The surface this antibody Fv covers on its target, a thioredoxin family protein from Brevibacillus, is built from helices and adjoining loops, with nonpolar side chains lying among polar and charged ones. All structures here are computed, and the effect of each substitution is inferred from those predictions rather than measured.

Target sequence: MEELSRTSIANILDPASSGKAAVFIYTPLCGTCKLAARMLEIVEQMLPGLPLYQVNINAMPELAEKWQVTSVPGLYLVERGVIAEKHFALHSVDFLYQQLKSFF

Starting Fv: VH: EVKLVESGGGLVQPGGSLKLSCATSGFSFSDYSFYWVRQNSEKRLEWVAFILSVEDKTFYADIVKGRFTISRDNAKNTLYLQMSRLKSEDTAMYYCTRQLVVQLDDGNEFPPFGDWGQGTLVTVSA VL: DIQMTQTTSSLSASLGDRVTISCRASQDASNLVNWYQQKPDGTVKLLIFYTDYLHSGVPSRFSGSGSGTDYSLTISNLEQEDIATYFCQQVDFISTTFGGGTKLEIL

Backbone model:
């Protein structure tokens, strides 16, 4: 997964220029975040070309405020700058595959 | 009652082939992912192969990659390990394991190896 | 890969004792550590997952602890059925590594 820069997040948040994106919110040393990241990497192999990104939320507190992030891990499905879905229990590869396949 | 029963082990010469089976019952086989795990004569455990429940995506430990193939038959509730070009270092007890999906306090799921078969012995010697 | 080391390969104790089995990871394992019991007949059972969660049906005299690189399994009030080899495991979803095992014997 690609780490999201402040420039890239601005593009994702822009309703005029952005399509669909998935943003994975994590912190370092979070065990469940590491598992969730590995599951999402498998889904990337199964669905190539997904606009799937990750963000260390400690490094982007402005996004934490804007999206009211209170827990990690989290998966935010965004369409035209607006959050369409939030997932905080990432469950399994099966679940993530179906959610991402369905959304995109 | 969950059961996993391995079979197909035996004595084989180096360079030979064997196909292991893991017959299962007591749960919905197609909903789960599975590992093959082996234990050598020094009692060290190591994973060998993994198959996901979705799309039957497969993964292998580097030391067996290209020689071993994991597969499943959901209609027969059976997991397989096809082993080729066997080497003496492949001598081990081979276990099949069901990857569980257990809930943590934060609502995420954790995938431990919850159910193990009794194992089937593979011996590779001249 | 994270290597898991159990420096104690064999441990002797008496019935009723409290024993602690240690496992060290080569780098931070972020609590992604499980414990397994292998009985002398080869039967393997899950005891503890994610550092300190007790698996269903496992007696409460078993407990896990740790963080970072240092993890342990504690058995309180040892019983005869606890004669086994105990393995720690680090999990990286697909890739996984096991410790070398600690064989527990009752005097």

Numbering is sequential along each chain. Antibody residues are marked VH or VL, and unmarked residues belong to the target. At the start, CDR-H2 lies against the helical residues Ile42, Gln45, Met46, Val93, Asp94 and Tyr97. CDR-H3 reaches Thr32, Leu35, Pro73 and His91, while the VL loops mainly follow the helix from Gly31 to Ile42. Each variant is made from, and compared with, the best design so far, called the reference.

VL Ser30 rests against Lys34 and forms a hydrogen bond with it. Is the predicted effect of VL serine 30 to leucine on affinity enhancing, neutral or detrimental?

Enhancing, and this variant becomes the reference. The leucine gives up the hydrogen bond but touches Leu29 and Gly31 as well as Lys34. Broader nonpolar contact probably outweighs a polar bond for which water competes.

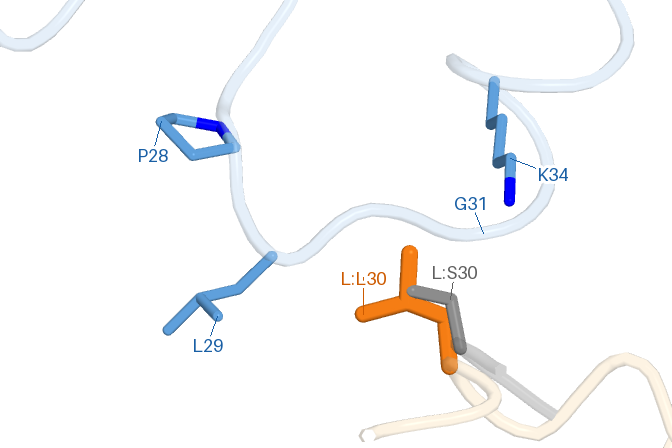
VL serine 30 to leucine, with the old side chain gray, the new one orange, and target residues Pro28, Leu29, Gly31 and Lys34 blue. Only one of the repeated predictions is pictured each time, with dashes for its possible hydrogen bonds; only those that persist from model to model count as bonds in the text.

VH Phe110, in CDR-H3, leans on Leu35. Is the variant with VH phenylalanine 110 to tryptophan predicted to bind more strongly than the reference?

No, more weakly, so phenylalanine stays. Tryptophan still touches only Leu35, suggesting that its larger ring adds bulk to accommodate without finding another partner.

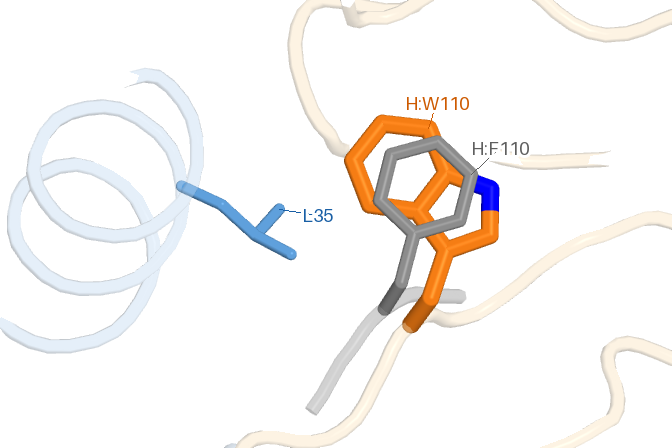
VH phenylalanine 110 to tryptophan beside the target's Leu35.

A variant combines VH lysine 57 to phenylalanine, glycine 107 to tyrosine and glutamate 109 to tyrosine. The lysine grazes Gln45, the glycine grazes Ala89, and the glutamate lies against His91, hydrogen bonding to its backbone and side chain. Gain, loss or no change in predicted binding?

A large loss, and the reference stands. The antibody can no longer be placed reliably on the target. Three new aromatic rings may crowd the interface, but this variant cannot show which is responsible.

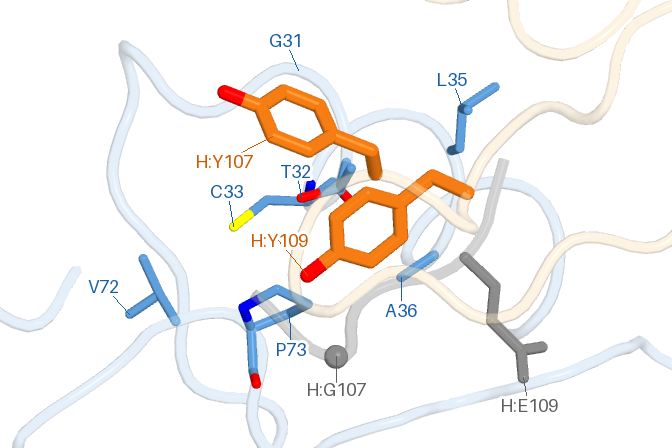
VH glutamate 109 to tyrosine and glycine 107 to tyrosine, laid onto the reference pose near the target's Thr32, Leu35, Val72 and Pro73.

Take VH valine 102 to leucine, VH glutamate 109 to tyrosine and VL isoleucine 94 to valine. VH Val102 has no steady target contact, VH Glu109 hydrogen bonds to His91, and VL Ile94 touches Ile42. Which word fits the predicted binding, stronger or weaker?

Stronger, and all three substitutions carry forward. VH Tyr109 lies against Ala89 and His91, VH Leu102 still lacks a steady partner, and VL Val94 only brushes Ile42. VH Pro111 loses contact with Leu35. A ring covering the His91 loop is a plausible benefit, though it is not isolated. Its presence here suggests that the previous loss involved VH position 57 or 107.

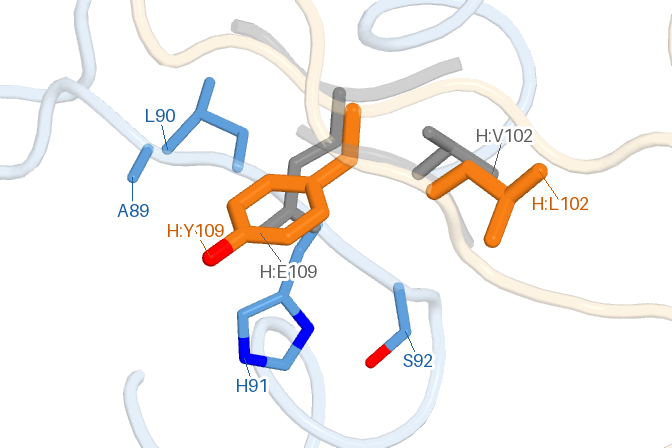
VH glutamate 109 to tyrosine and valine 102 to leucine, with the target's Ala89, Leu90, His91 and Ser92.

VH Val101 also touches His91. How would you classify the modelled effect of VH valine 101 to histidine on affinity: enhancing, neutral or detrimental?

Neutral, so the reference is unchanged. The histidine keeps His91 and adds Ser92, but the cost of partly burying a polar ring may cancel the extra contact.

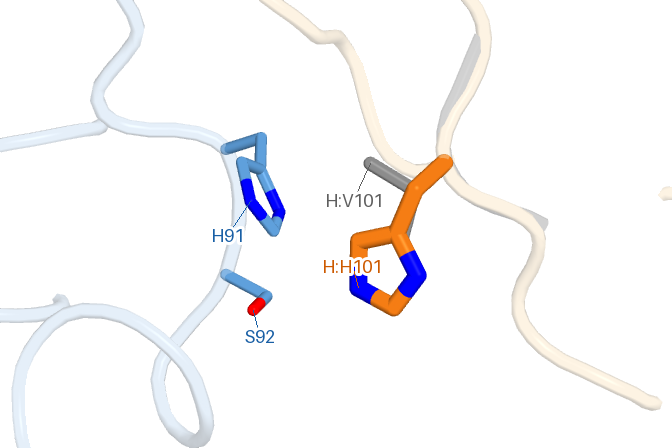
VH valine 101 to histidine beside the target's His91 and Ser92.

Consider VL alanine 29 to valine, leucine 30 to serine and phenylalanine 93 to tyrosine. The alanine has no steady partner, the leucine touches Leu29, Gly31 and Lys34, and the phenylalanine sits among Arg38, Met39, Ile42 and Val93. Is this variant a stronger predicted binder than the reference?

No, about equivalent, and it is not kept. VL Val29 makes no steady contact, while VL Ser30 trades Leu29 and Gly31 for its old hydrogen bond to Lys34. VL Tyr93 adds Leu35, VH Pro111 regains Leu35, and VL Asp28 forms a salt bridge with Lys34. These additions may offset the loss of the helpful leucine.

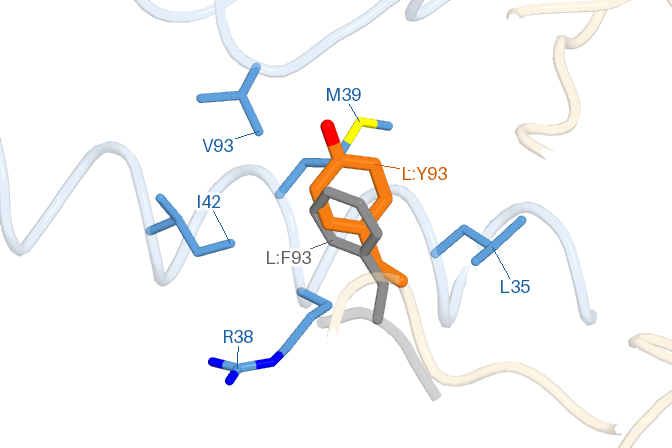
VL phenylalanine 93 to tyrosine among the target's Leu35, Arg38, Met39, Ile42 and Val93.

In CDR-H2, VH Phe59 presses against Ile42. Does VH phenylalanine 59 to glycine bring a gain, a loss or no change in computed affinity?

A large loss, so phenylalanine is retained. No dependable binding arrangement emerges. Glycine removes the ring that covers Ile42 and frees the backbone, and either change could undermine this part of the interface.

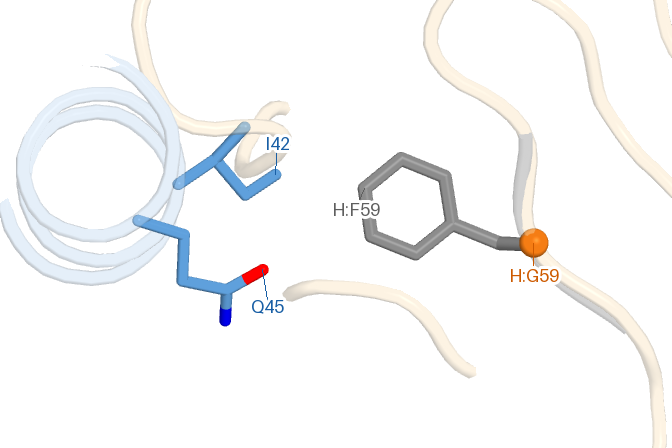
VH phenylalanine 59 to glycine, laid onto the reference pose by the target's Ile42 and Gln45.

Nearby, VH Leu52 makes a nonpolar contact with Val93. With VH leucine 52 to threonine, is the expected binding stronger or weaker?

Much weaker, and leucine stays. The variant's position on the target is uncertain. Threonine is shorter and more polar, so it probably cannot supply the hydrophobic contact that suits Val93.

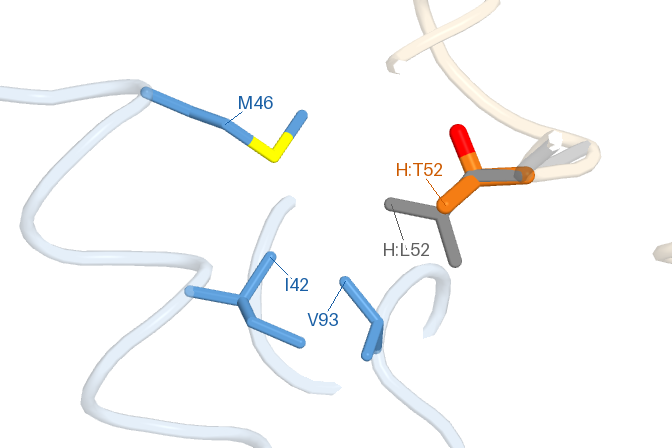
VH leucine 52 to threonine, laid onto the reference pose near the target's Ile42, Met46 and Val93.

VH Ser53 only just reaches Asp94 in the reference. Is VH serine 53 to asparagine enhancing, neutral or detrimental to predicted affinity?

Strongly detrimental, and the variant is dropped. It yields no trustworthy complex, and the serine's slight contact does not explain so large an effect. The loop may need a small residue here to hold its shape.

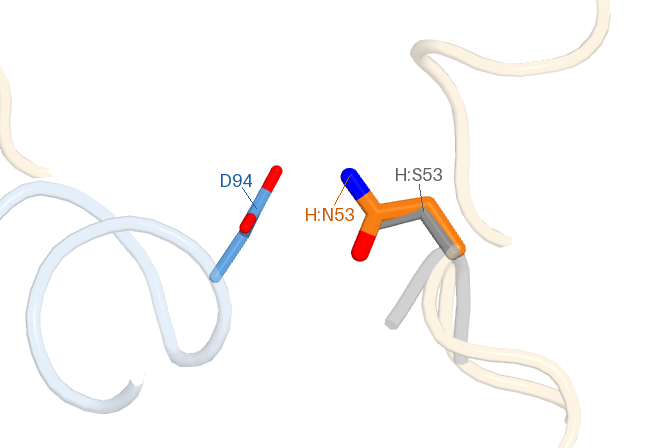
VH serine 53 to asparagine, laid onto the reference pose beside the target's Asp94.

VH Gly107 skims Ala89. Does VH glycine 107 to leucine make a stronger predicted binder than the reference?

No, a far weaker one, so glycine remains. Again the antibody has no reliable placement. Both leucine here and tyrosine in the earlier combination accompany large losses, suggesting that CDR-H3 needs either glycine's small size or its backbone freedom at this position.

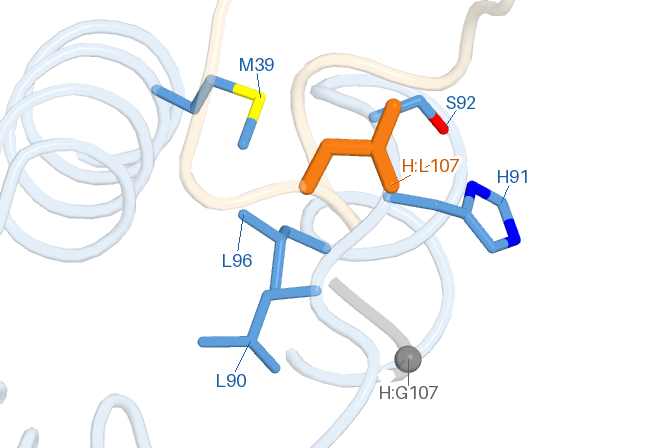
VH glycine 107 to leucine, laid onto the reference pose near the target's Met39, Leu90, His91, Ser92 and Leu96.

Another variant carries VH tyrosine 109 to arginine, VL leucine 32 to isoleucine and VL tyrosine 50 to proline. VH Tyr109 covers Ala89 and His91, VL Leu32 meets Gly31, Lys34 and Leu35, and VL Tyr50 touches Thr32. Is the prediction a gain, a loss or no change in binding?

A large loss, and none is kept. The complex is too uncertain for new contacts to be read. Losing two aromatic side chains, changing the branching at VL position 32 and constraining CDR-L2 with proline could each contribute.

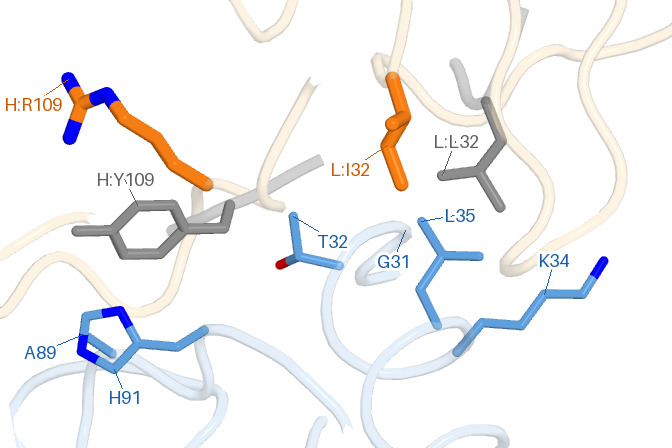
VL leucine 32 to isoleucine and VH tyrosine 109 to arginine, with the target's Gly31, Thr32, Lys34, Leu35, Ala89 and His91.

Now combine VH glutamate 55 to lysine, valine 101 to threonine and phenylalanine 110 to valine. The glutamate lies along Met46 and Tyr97 and hydrogen bonds to the latter, VH Val101 touches His91, and VH Phe110 touches Leu35. Which describes the modelled binding, stronger or weaker?

Stronger, making this the reference. Each new side chain keeps its predecessor's neighbours, and VH Pro111 regains Leu35. Yet the hydrogen bond to Tyr97 disappears, VH Lys55 sits near the similarly charged Lys101, and VL Asp92 loses its salt bridge with Arg38. The contacts do not readily explain the gain. A smaller VH residue 110 may let the loop settle against Leu35, which fits the loss with tryptophan, but no substitution can be credited alone.

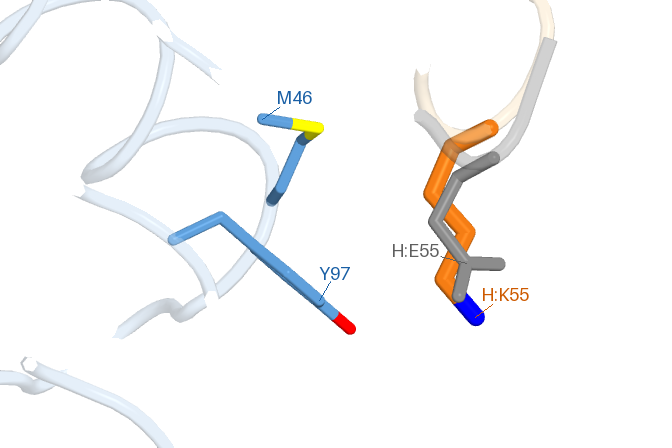
VH glutamate 55 to lysine beside the target's Met46 and Tyr97.

VH Asn108 touches Thr32, VL Asp28 brushes Leu29, and VL Leu32 meets Gly31, Lys34 and Leu35. Together, are VH asparagine 108 to phenylalanine, VL aspartate 28 to glutamine and VL leucine 32 to tryptophan enhancing, neutral or detrimental to computed affinity?

Strongly detrimental, and the reference holds. The antibody shifts on the target. VH Phe108 reaches Leu35, Ala36, Met39 and Leu90, VL Trp32 keeps only Leu35, and VL Gln28 has no steady partner. VH Ser33 and VH Ser53 gain hydrogen bonds to Asp94 and VH Leu52 gains Met46, but VH Val54 loses Val93 and Asp94. The large rings may force a poorer overall fit despite the new contacts.

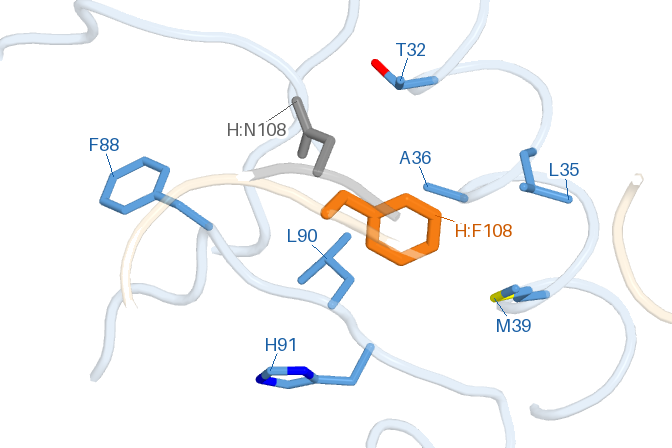
VH asparagine 108 to phenylalanine among the target's Thr32, Leu35, Ala36, Met39 and Leu90.

VH Val54 nestles among Met46, Val93, Asp94 and Tyr97. Gain, loss or no change in expected affinity from VH valine 54 to glycine?

A loss, so valine stays. Glycine makes no steady target contact, and VH Lys57 no longer rests against Gln45. VH Asn108 picks up Pro73 and VL Asp92 recovers its salt bridge with Arg38, but these apparently cannot repay the emptying of a largely nonpolar site.

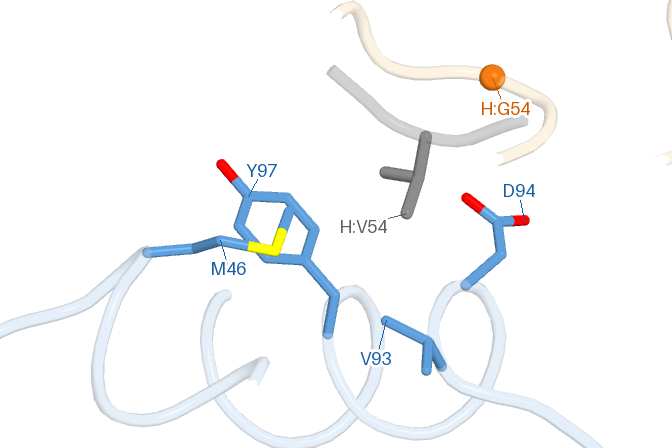
VH valine 54 to glycine among the target's Met46, Val93, Asp94 and Tyr97.

VL Asp28 makes only glancing contact with Leu29. Is the predicted binding stronger or weaker with VL aspartate 28 to isoleucine?

Neither; it is about equal, and the reference is kept. Isoleucine finds no steady partner, so this peripheral position probably contributes little with either side chain.

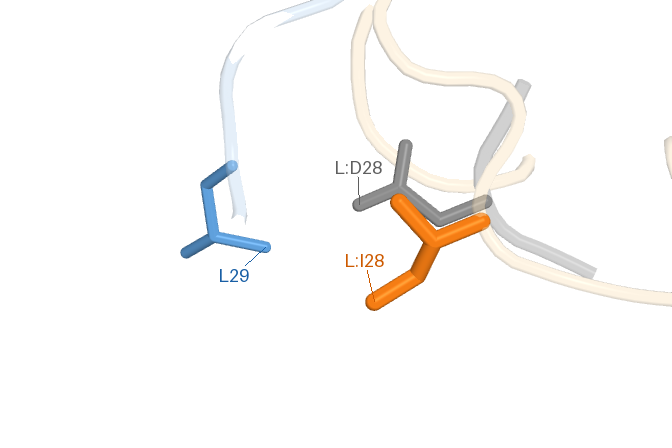
VL aspartate 28 to isoleucine near the target's Leu29.

The best design overall is the current reference: VH: EVKLVESGGGLVQPGGSLKLSCATSGFSFSDYSFYWVRQNSEKRLEWVAFILSVKDKTFYADIVKGRFTISRDNAKNTLYLQMSRLKSEDTAMYYCTRQLTLQLDDGNYVPPFGDWGQGTLVTVSA VL: DIQMTQTTSSLSASLGDRVTISCRASQDALNLVNWYQQKPDGTVKLLIFYTDYLHSGVPSRFSGSGSGTDYSLTISNLEQEDIATYFCQQVDFVSTTFGGGTKLEIL

It differs from the start by VH Lys55, Thr101, Leu102, Tyr109 and Val110, and by VL Leu30 and Val94. Its predicted binding is far better, and its interface is modelled with confidence.

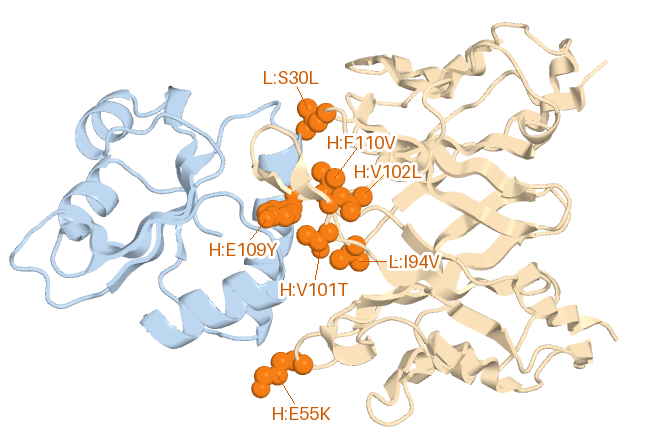
The whole final complex, with the target pale blue, the antibody pale orange and the side chains that differ from the start as orange spheres.

Against this target, the predictions favor well-fitted nonpolar contact. In CDR-H2, that means VH Leu52, Val54 and Phe59 covering the patch formed by the target's Ile42, Met46, Val93 and Tyr97, with an aromatic VL residue 93 alongside. Near Gly31 and Lys34, they favor leucine over serine at VL position 30. With less certainty, because the evidence comes from combined substitutions, they favor tyrosine at VH position 109 against His91, a compact hydrophobic VH residue 110 against Leu35, and keeping VL Leu32, VL Tyr50 and VH Asn108.

They disfavor trimming the hydrophobic side chains of CDR-H2, enlarging VH Ser53 or VH Gly107, and placing tryptophan at VH position 110. VH position 101 and VL position 28 appear more forgiving. Individual hydrogen bonds and salt bridges can be given up, and added contacts do not by themselves predict tighter binding.